# Nanobody design review: an MCpol domain-containing protein

The target was an MCpol domain-containing protein from Streptomyces.

Target sequence: MPFAIIDGDDIGNKVESFILANDVANFIESSRRINFELEGLATRMKELPGVSLVHAGGDSLLIEMEDEAVGLVVEVVNMEQKPGSLTFSAGIGSTLRRSFMALRMAKSSGKCRVVRFEEERE

Starting nanobody, numbered sequentially rather than by an antibody scheme: ELQLVESGGGLVQAGGSLTVSCAASGFAFSDYSMGWSRQAPGKERELVAWINRKGSTYYEDTVKGRFTISRDNAKNTLYLQMNSLKPEDTAMYYCARQGKKNGGFEYWGQGTQVTVSG

Co-folded model of the target and the binder:
Amino acid sequence: MPFAIIDGDDIGNKVESFILANDVANFIESSRRINFELEGLATRMKELPGVSLVHAGGDSLLIEMEDEAVGLVVEVVNMEQKPGSLTFSAGIGSTLRRSFMALRMAKSSGKCRVVRFEEERE
Amino acid sequence: ELQLVESGGGLVQAGGSLTVSCAASGFAFSDYSMGWSRQAPGKERELVAWINRKGSTYYEDTVKGRFTISRDNAKNTLYLQMNSLKPEDTAMYYCARQGKKNGGFEYWGQGTQVTVSG
């Protein structure tokens, strides 16, 4: 069963900018909205046929999915992207390690995207 | 050659109904999960409805209860029945096949336009 690791983009940077500006009101509002979006995404993933939420922690989700659900997960993550606000990067692979490598590729390739680890052919 | 051909779009009044179809050829239709996505002007393409090989479905929240995805494996055809249409449903509607290995949605057709006035 493939895994997906889904991680919020630039969360620290967004919060830090309000801290440096002494903007307590926007710090609180931004933090609440981020938590709301992450909880919403976790709830959404549990609704998808063939998808199990393995772990939700911090600004990351780990899910396990049937092969036939991978496309649905990709589309749902993309629908939850809010450019200019909160975006997500995700890595999908046949193992936890491969999903993590794919996530690193998503982060290094510009974020706000899902990368799937392609198995090498002999 | 793999083809997905969407049809059935048109102009409809708000509150009305419309069915769009997707004719598939060049692959074993019954072996694939399928979906409908839509793209409104100035917006990104978004998933509307999904159906797997066993008939399990998923619907985007704003269409749940109004839209019904179905498939006819004997005719290699995917359907989207749209009821209680709203101006916000105006978009180009695309049929998609889910790839087997990495699961990505594949778009092979030009789409069919649905315009809801009113």

All structures and binding outcomes here were computed, not measured.

## 1. W50R

With W50R, the binder was expected to bind far less tightly than the starting design. In CDR2, W50 had rested against target P49 and L72, whereas the arginine variant could not be placed reliably. A charged, flexible side chain was probably a poor substitute for a broad ring on this nonpolar patch.

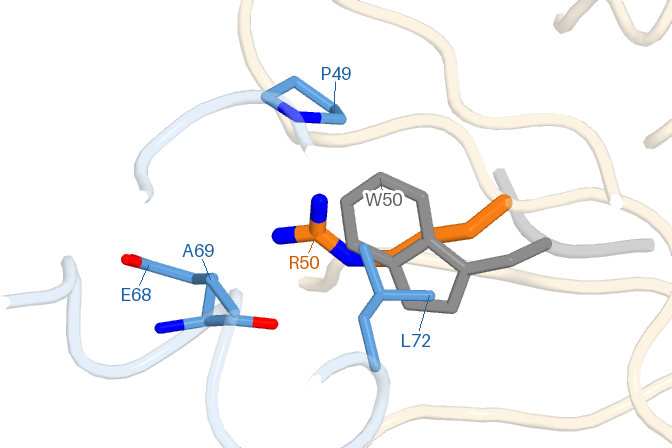
W50R near target P49, E68, A69 and L72, with the old side chain gray, the new one orange and target residues blue. Here and below, any dashes link polar atoms that lie close in one sampled model; the discussion ignores those that don't recur across predictions.

## 2. S33A

S33A was likely an improvement, and the variant became the running best. This CDR1 position only grazed target E68, as either serine or alanine, so the contacts did not explain the gain.

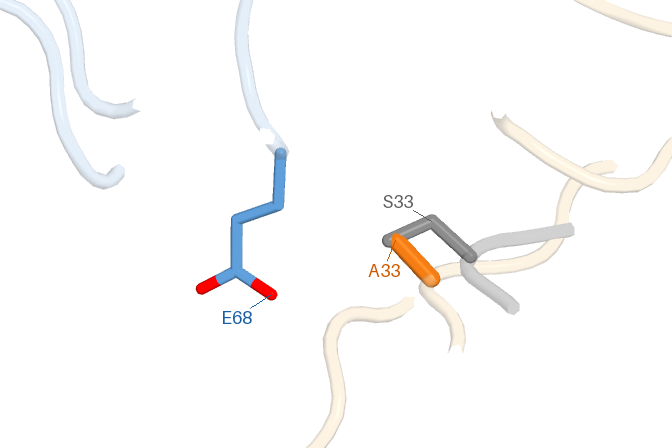
S33A beside target E68.

## 3. G104T

The predicted outcome of G104T was a greatly destabilized complex. G104, in CDR3, had made no steady target contact, yet threonine left the binder without a dependable pose. The loop may have needed glycine's small size or backbone freedom.

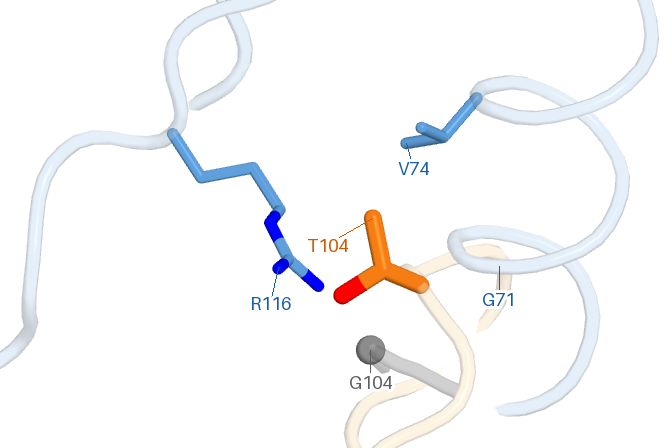
G104T overlaid on the earlier pose, with target G71, V74 and R116.

## 4. Y58D

For Y58D, modelled binding was much lower. The CDR2 tyrosine had lain against target L48, L72 and V76, and no convincing complex emerged with aspartate. A short, charged side chain would cover little of this hydrophobic surface and be costly to bury there.

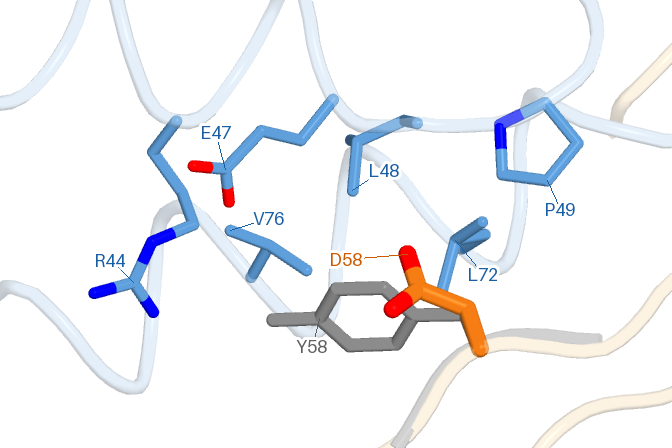
Y58D overlaid on the earlier pose, with target R44, L48, L72 and V76.

## 5. N102E and G104E

When N102E and G104E were introduced, binding was predicted to weaken sharply. In CDR3, N102 had brushed target R116 and E118, while G104 had no consistent partner. The variant's placement was uncertain. Repulsion from target E118 was possible, but losing the glycine could have sufficed, as trial 3 suggested.

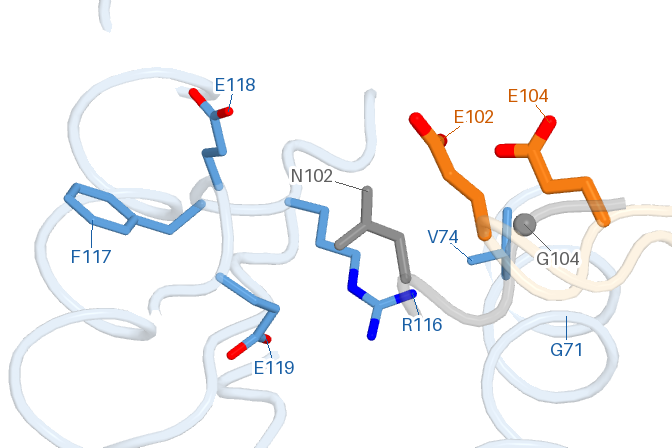
N102E and G104E with target G71, R116, E118 and E119.

## 6. K100A and G104R

Given K100A and G104R, the variant was expected to fall far short of the running best. Neither original CDR3 residue had touched the target consistently, and the variant had no reliable pose. This again fitted a need for glycine at 104, although the effect of K100A could not be separated.

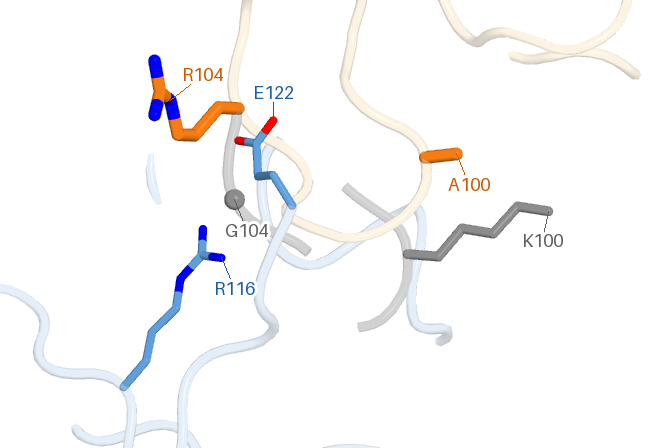
K100A and G104R with target R116 and E122.

## 7. G103E

With G103E, the binder was expected to bind less tightly. G103 had joined CDR3 to target G71 through a hydrogen bond between backbones, whereas E103 only skimmed target G71 and R116. Binder N102 took over that bond and gained contact with target D67. The loop apparently rearranged to accommodate glutamate, at a net cost.

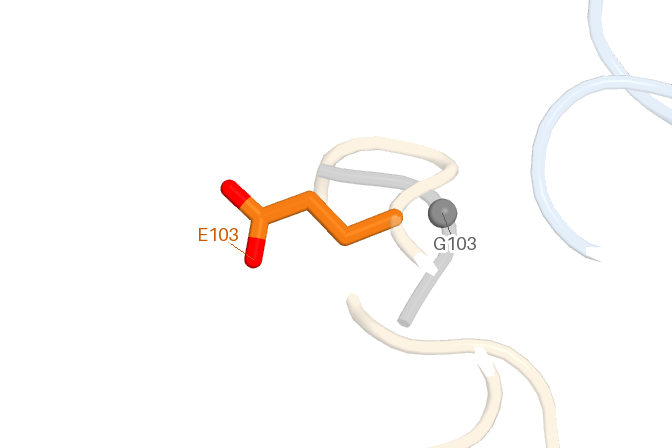
G103E, with the old binder overlaid on the new pose.

## 8. F105L

F105L was likely a large improvement, and it joined S33A in the running best. The CDR3 phenylalanine had leaned on target E75, while leucine settled against G71, a turn earlier on the same helix. Binder Q98 lost its own packing there. Glycine leaves a helix surface exposed, and leucine may have fitted that shallow spot better than a rigid ring could.

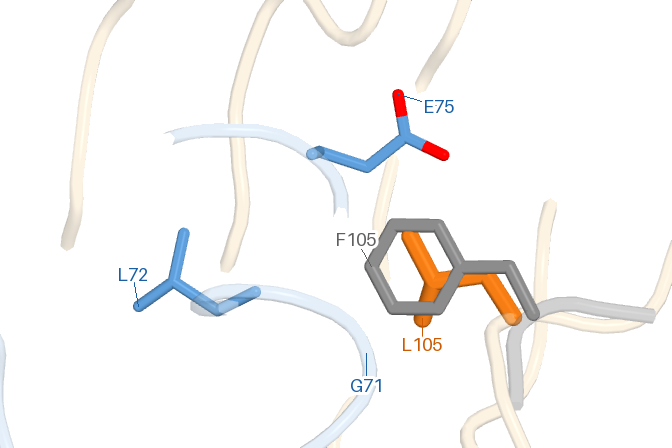
F105L with target G71, L72 and E75.

## 9. W50Y

The computed outcome of W50Y was a less stable complex. Tryptophan had covered target P49 and L72; tyrosine instead met G71, L72 and E75 and hydrogen-bonded to the L72 backbone.

The pose shifted too. Binder N102 gained contact with target V74 and a hydrogen bond to the V114 backbone, and the binder's L105 backbone bonded to target E75. However, binder L47, N52 and S56 lost their packing against target E75, E68 and P49, respectively. The new hydrogen bonds seemingly did not repay the lost fit.

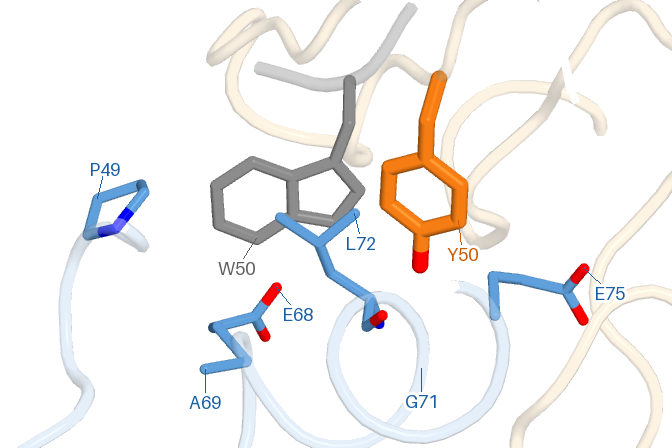
W50Y with target P49, G71, L72 and E75.

## 10. Y58W and N102L

For Y58W with N102L, predicted binding was higher, and both mutations were carried forward. W58 touched the same target residues as tyrosine had: L48, L72, V76 and M79. At binder position 102, leucine kept contact with target P2, gave up a hydrogen bond to E119 and reached the strand residues I92 and G93. Either mutation could have buried more nonpolar surface, but neither was tested alone.

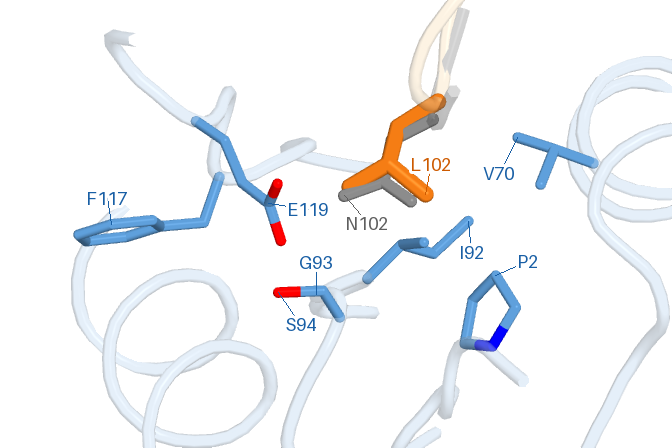
N102L with target P2, I92, G93 and E119.

## 11. R53K

When R53K was introduced, binding was predicted to stay about the same, and the running best kept R53. Lysine preserved this CDR2 position's packing and backbone hydrogen bond with target E68 but lost the salt bridge. That ion pair therefore seemed to contribute little.

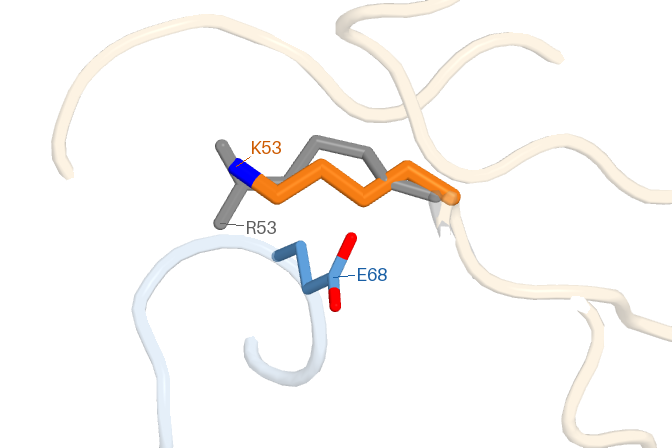
R53K beside target E68.

## 12. S56E and W58Y

Given S56E and W58Y, the variant was expected to trail the running best by a wide margin. In CDR2, S56 had sat against target P49, and W58 against target L48, L72, V76 and M79. The variant gave no trustworthy pose. Because tyrosine had served at 58 earlier, the new charge beside a nonpolar patch was a plausible cause, though not an isolated one.

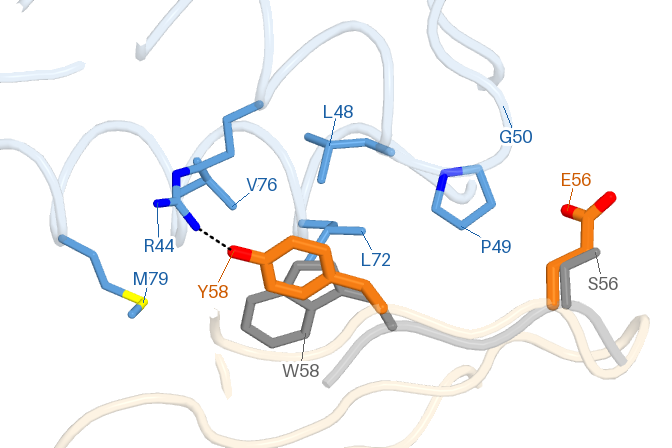
S56E and W58Y with target L48, P49, L72, V76 and M79.

## 13. W50M and G104K

With W50M and G104K, the binder was expected to bind much less tightly. W50 had spanned target P49, A69 and L72, and G104 had lightly touched target G71 and R116. The new contacts could not be assigned with confidence. Both positions had been sensitive to single mutations, so either change might have been responsible.

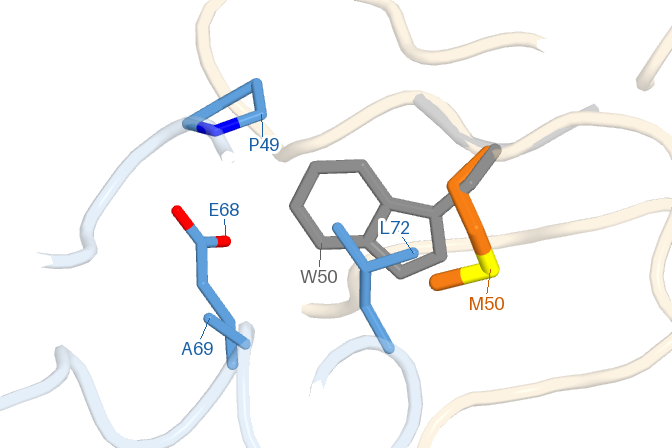
W50M overlaid on the earlier pose, with target P49, A69 and L72.

## 14. W58I

W58I was likely a major setback. Tryptophan had covered target L48, L72, V76 and M79, while isoleucine yielded no well-defined complex. Hydrophobicity alone appeared insufficient: the patch probably needed the reach and flat face that tyrosine and tryptophan shared.

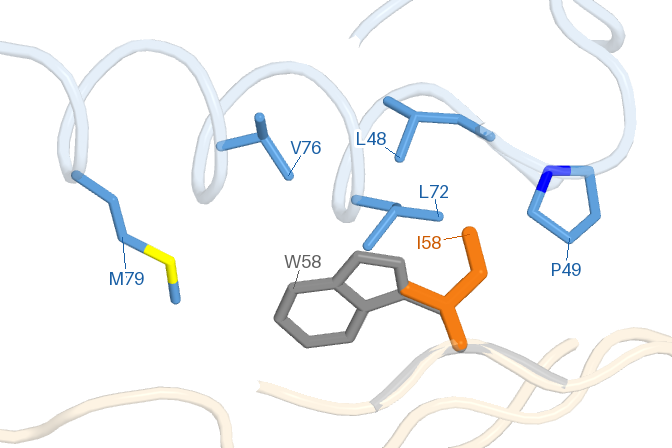
W58I overlaid on the earlier pose, with target L48, L72, V76 and M79.

## 15. A33R and W50P

The modelled outcome of A33R with W50P was a severely destabilized complex. A33 had by then been resting against target E68, and W50 against target P49, A69 and L72. The variant could not be positioned reliably, so nothing supported a salt bridge from R33. Arginine may have crowded the site, while proline removed the aromatic surface and could have distorted the backbone.

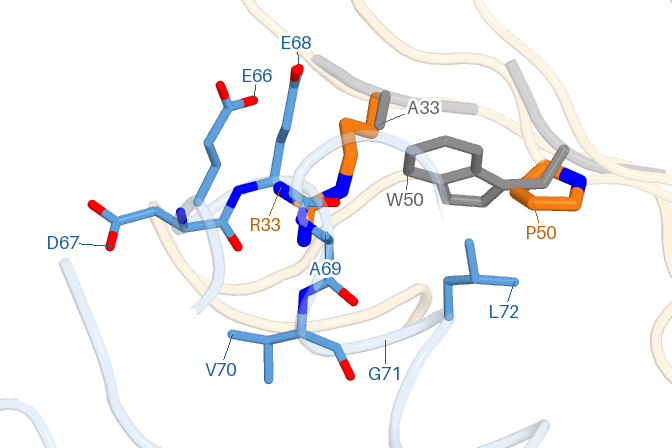
A33R and W50P overlaid on the earlier pose, with target E68, A69 and L72.

## 16. R53Y and Q98L

For R53Y with Q98L, computed binding was far lower. R53 had held target E68 through packing, a backbone hydrogen bond and a salt bridge. Q98, in CDR3, had also touched E68 and hydrogen-bonded to the target's G71 backbone. No credible pose remained. Leucine could not supply that side-chain bond, and tyrosine may have fitted poorly beside E68, but their shares of the loss were unresolved.

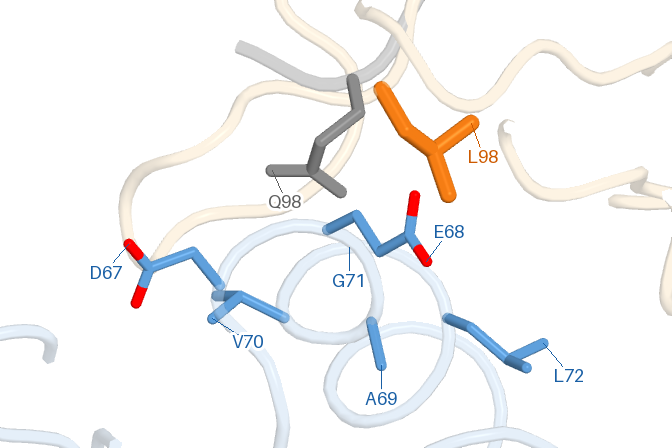
Q98L overlaid on the earlier pose, with target E68 and G71.

## 17. N52Y and S56R

When N52Y and S56R were introduced, binding was predicted to weaken. In CDR2, N52 had contacted target E68; tyrosine added P49, A69 and L72, plus a hydrogen bond to the P49 backbone. R56 kept serine's contact with target P49 and formed a salt bridge with E66, and binder L102 gained target V70.

However, binder W50 lost target P49 and A69, and binder Q98 lost its bond to target G71. Y52 may have competed with W50 for the same surface, displacing contacts worth more than those gained.

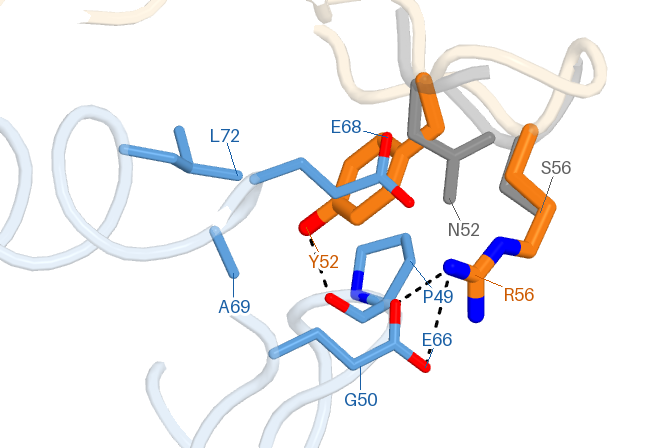
N52Y and S56R with target P49, E66, E68, A69 and L72.

## The overall best and what the predictions favored

The overall best came from trial 10 and carried S33A, Y58W, N102L and F105L. It was predicted to bind far better than the starting design, with a confidently modelled interface.

Final sequence: ELQLVESGGGLVQAGGSLTVSCAASGFAFSDYAMGWSRQAPGKERELVAWINRKGSTWYEDTVKGRFTISRDNAKNTLYLQMNSLKPEDTAMYYCARQGKKLGGLEYWGQGTQVTVSG

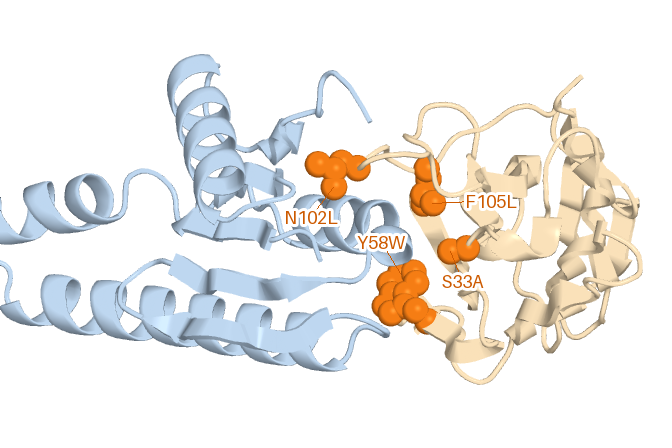
The final complex, with the target pale blue, the binder pale orange and side chains that differ from the start as orange spheres.

The predictions favored aromatic CDR2 side chains on the nonpolar surface formed by the target's L48–P49 loop and neighboring helix: tryptophan at binder position 50, and tryptophan or tyrosine at 58. In CDR3, they favored leucine at 105 against target G71 and, in combination with W58, leucine at 102 against target P2, I92 and G93. Around target E68, they preferred alanine to serine at 33 and accepted arginine or lysine at 53. The best design also retained the polar N52, S56 and Q98, although these were only ever changed in double mutants.

The predictions disfavored replacing binder G103 or G104, putting a nonaromatic residue at 50 or 58, and adding contacts at the expense of the fit around W50.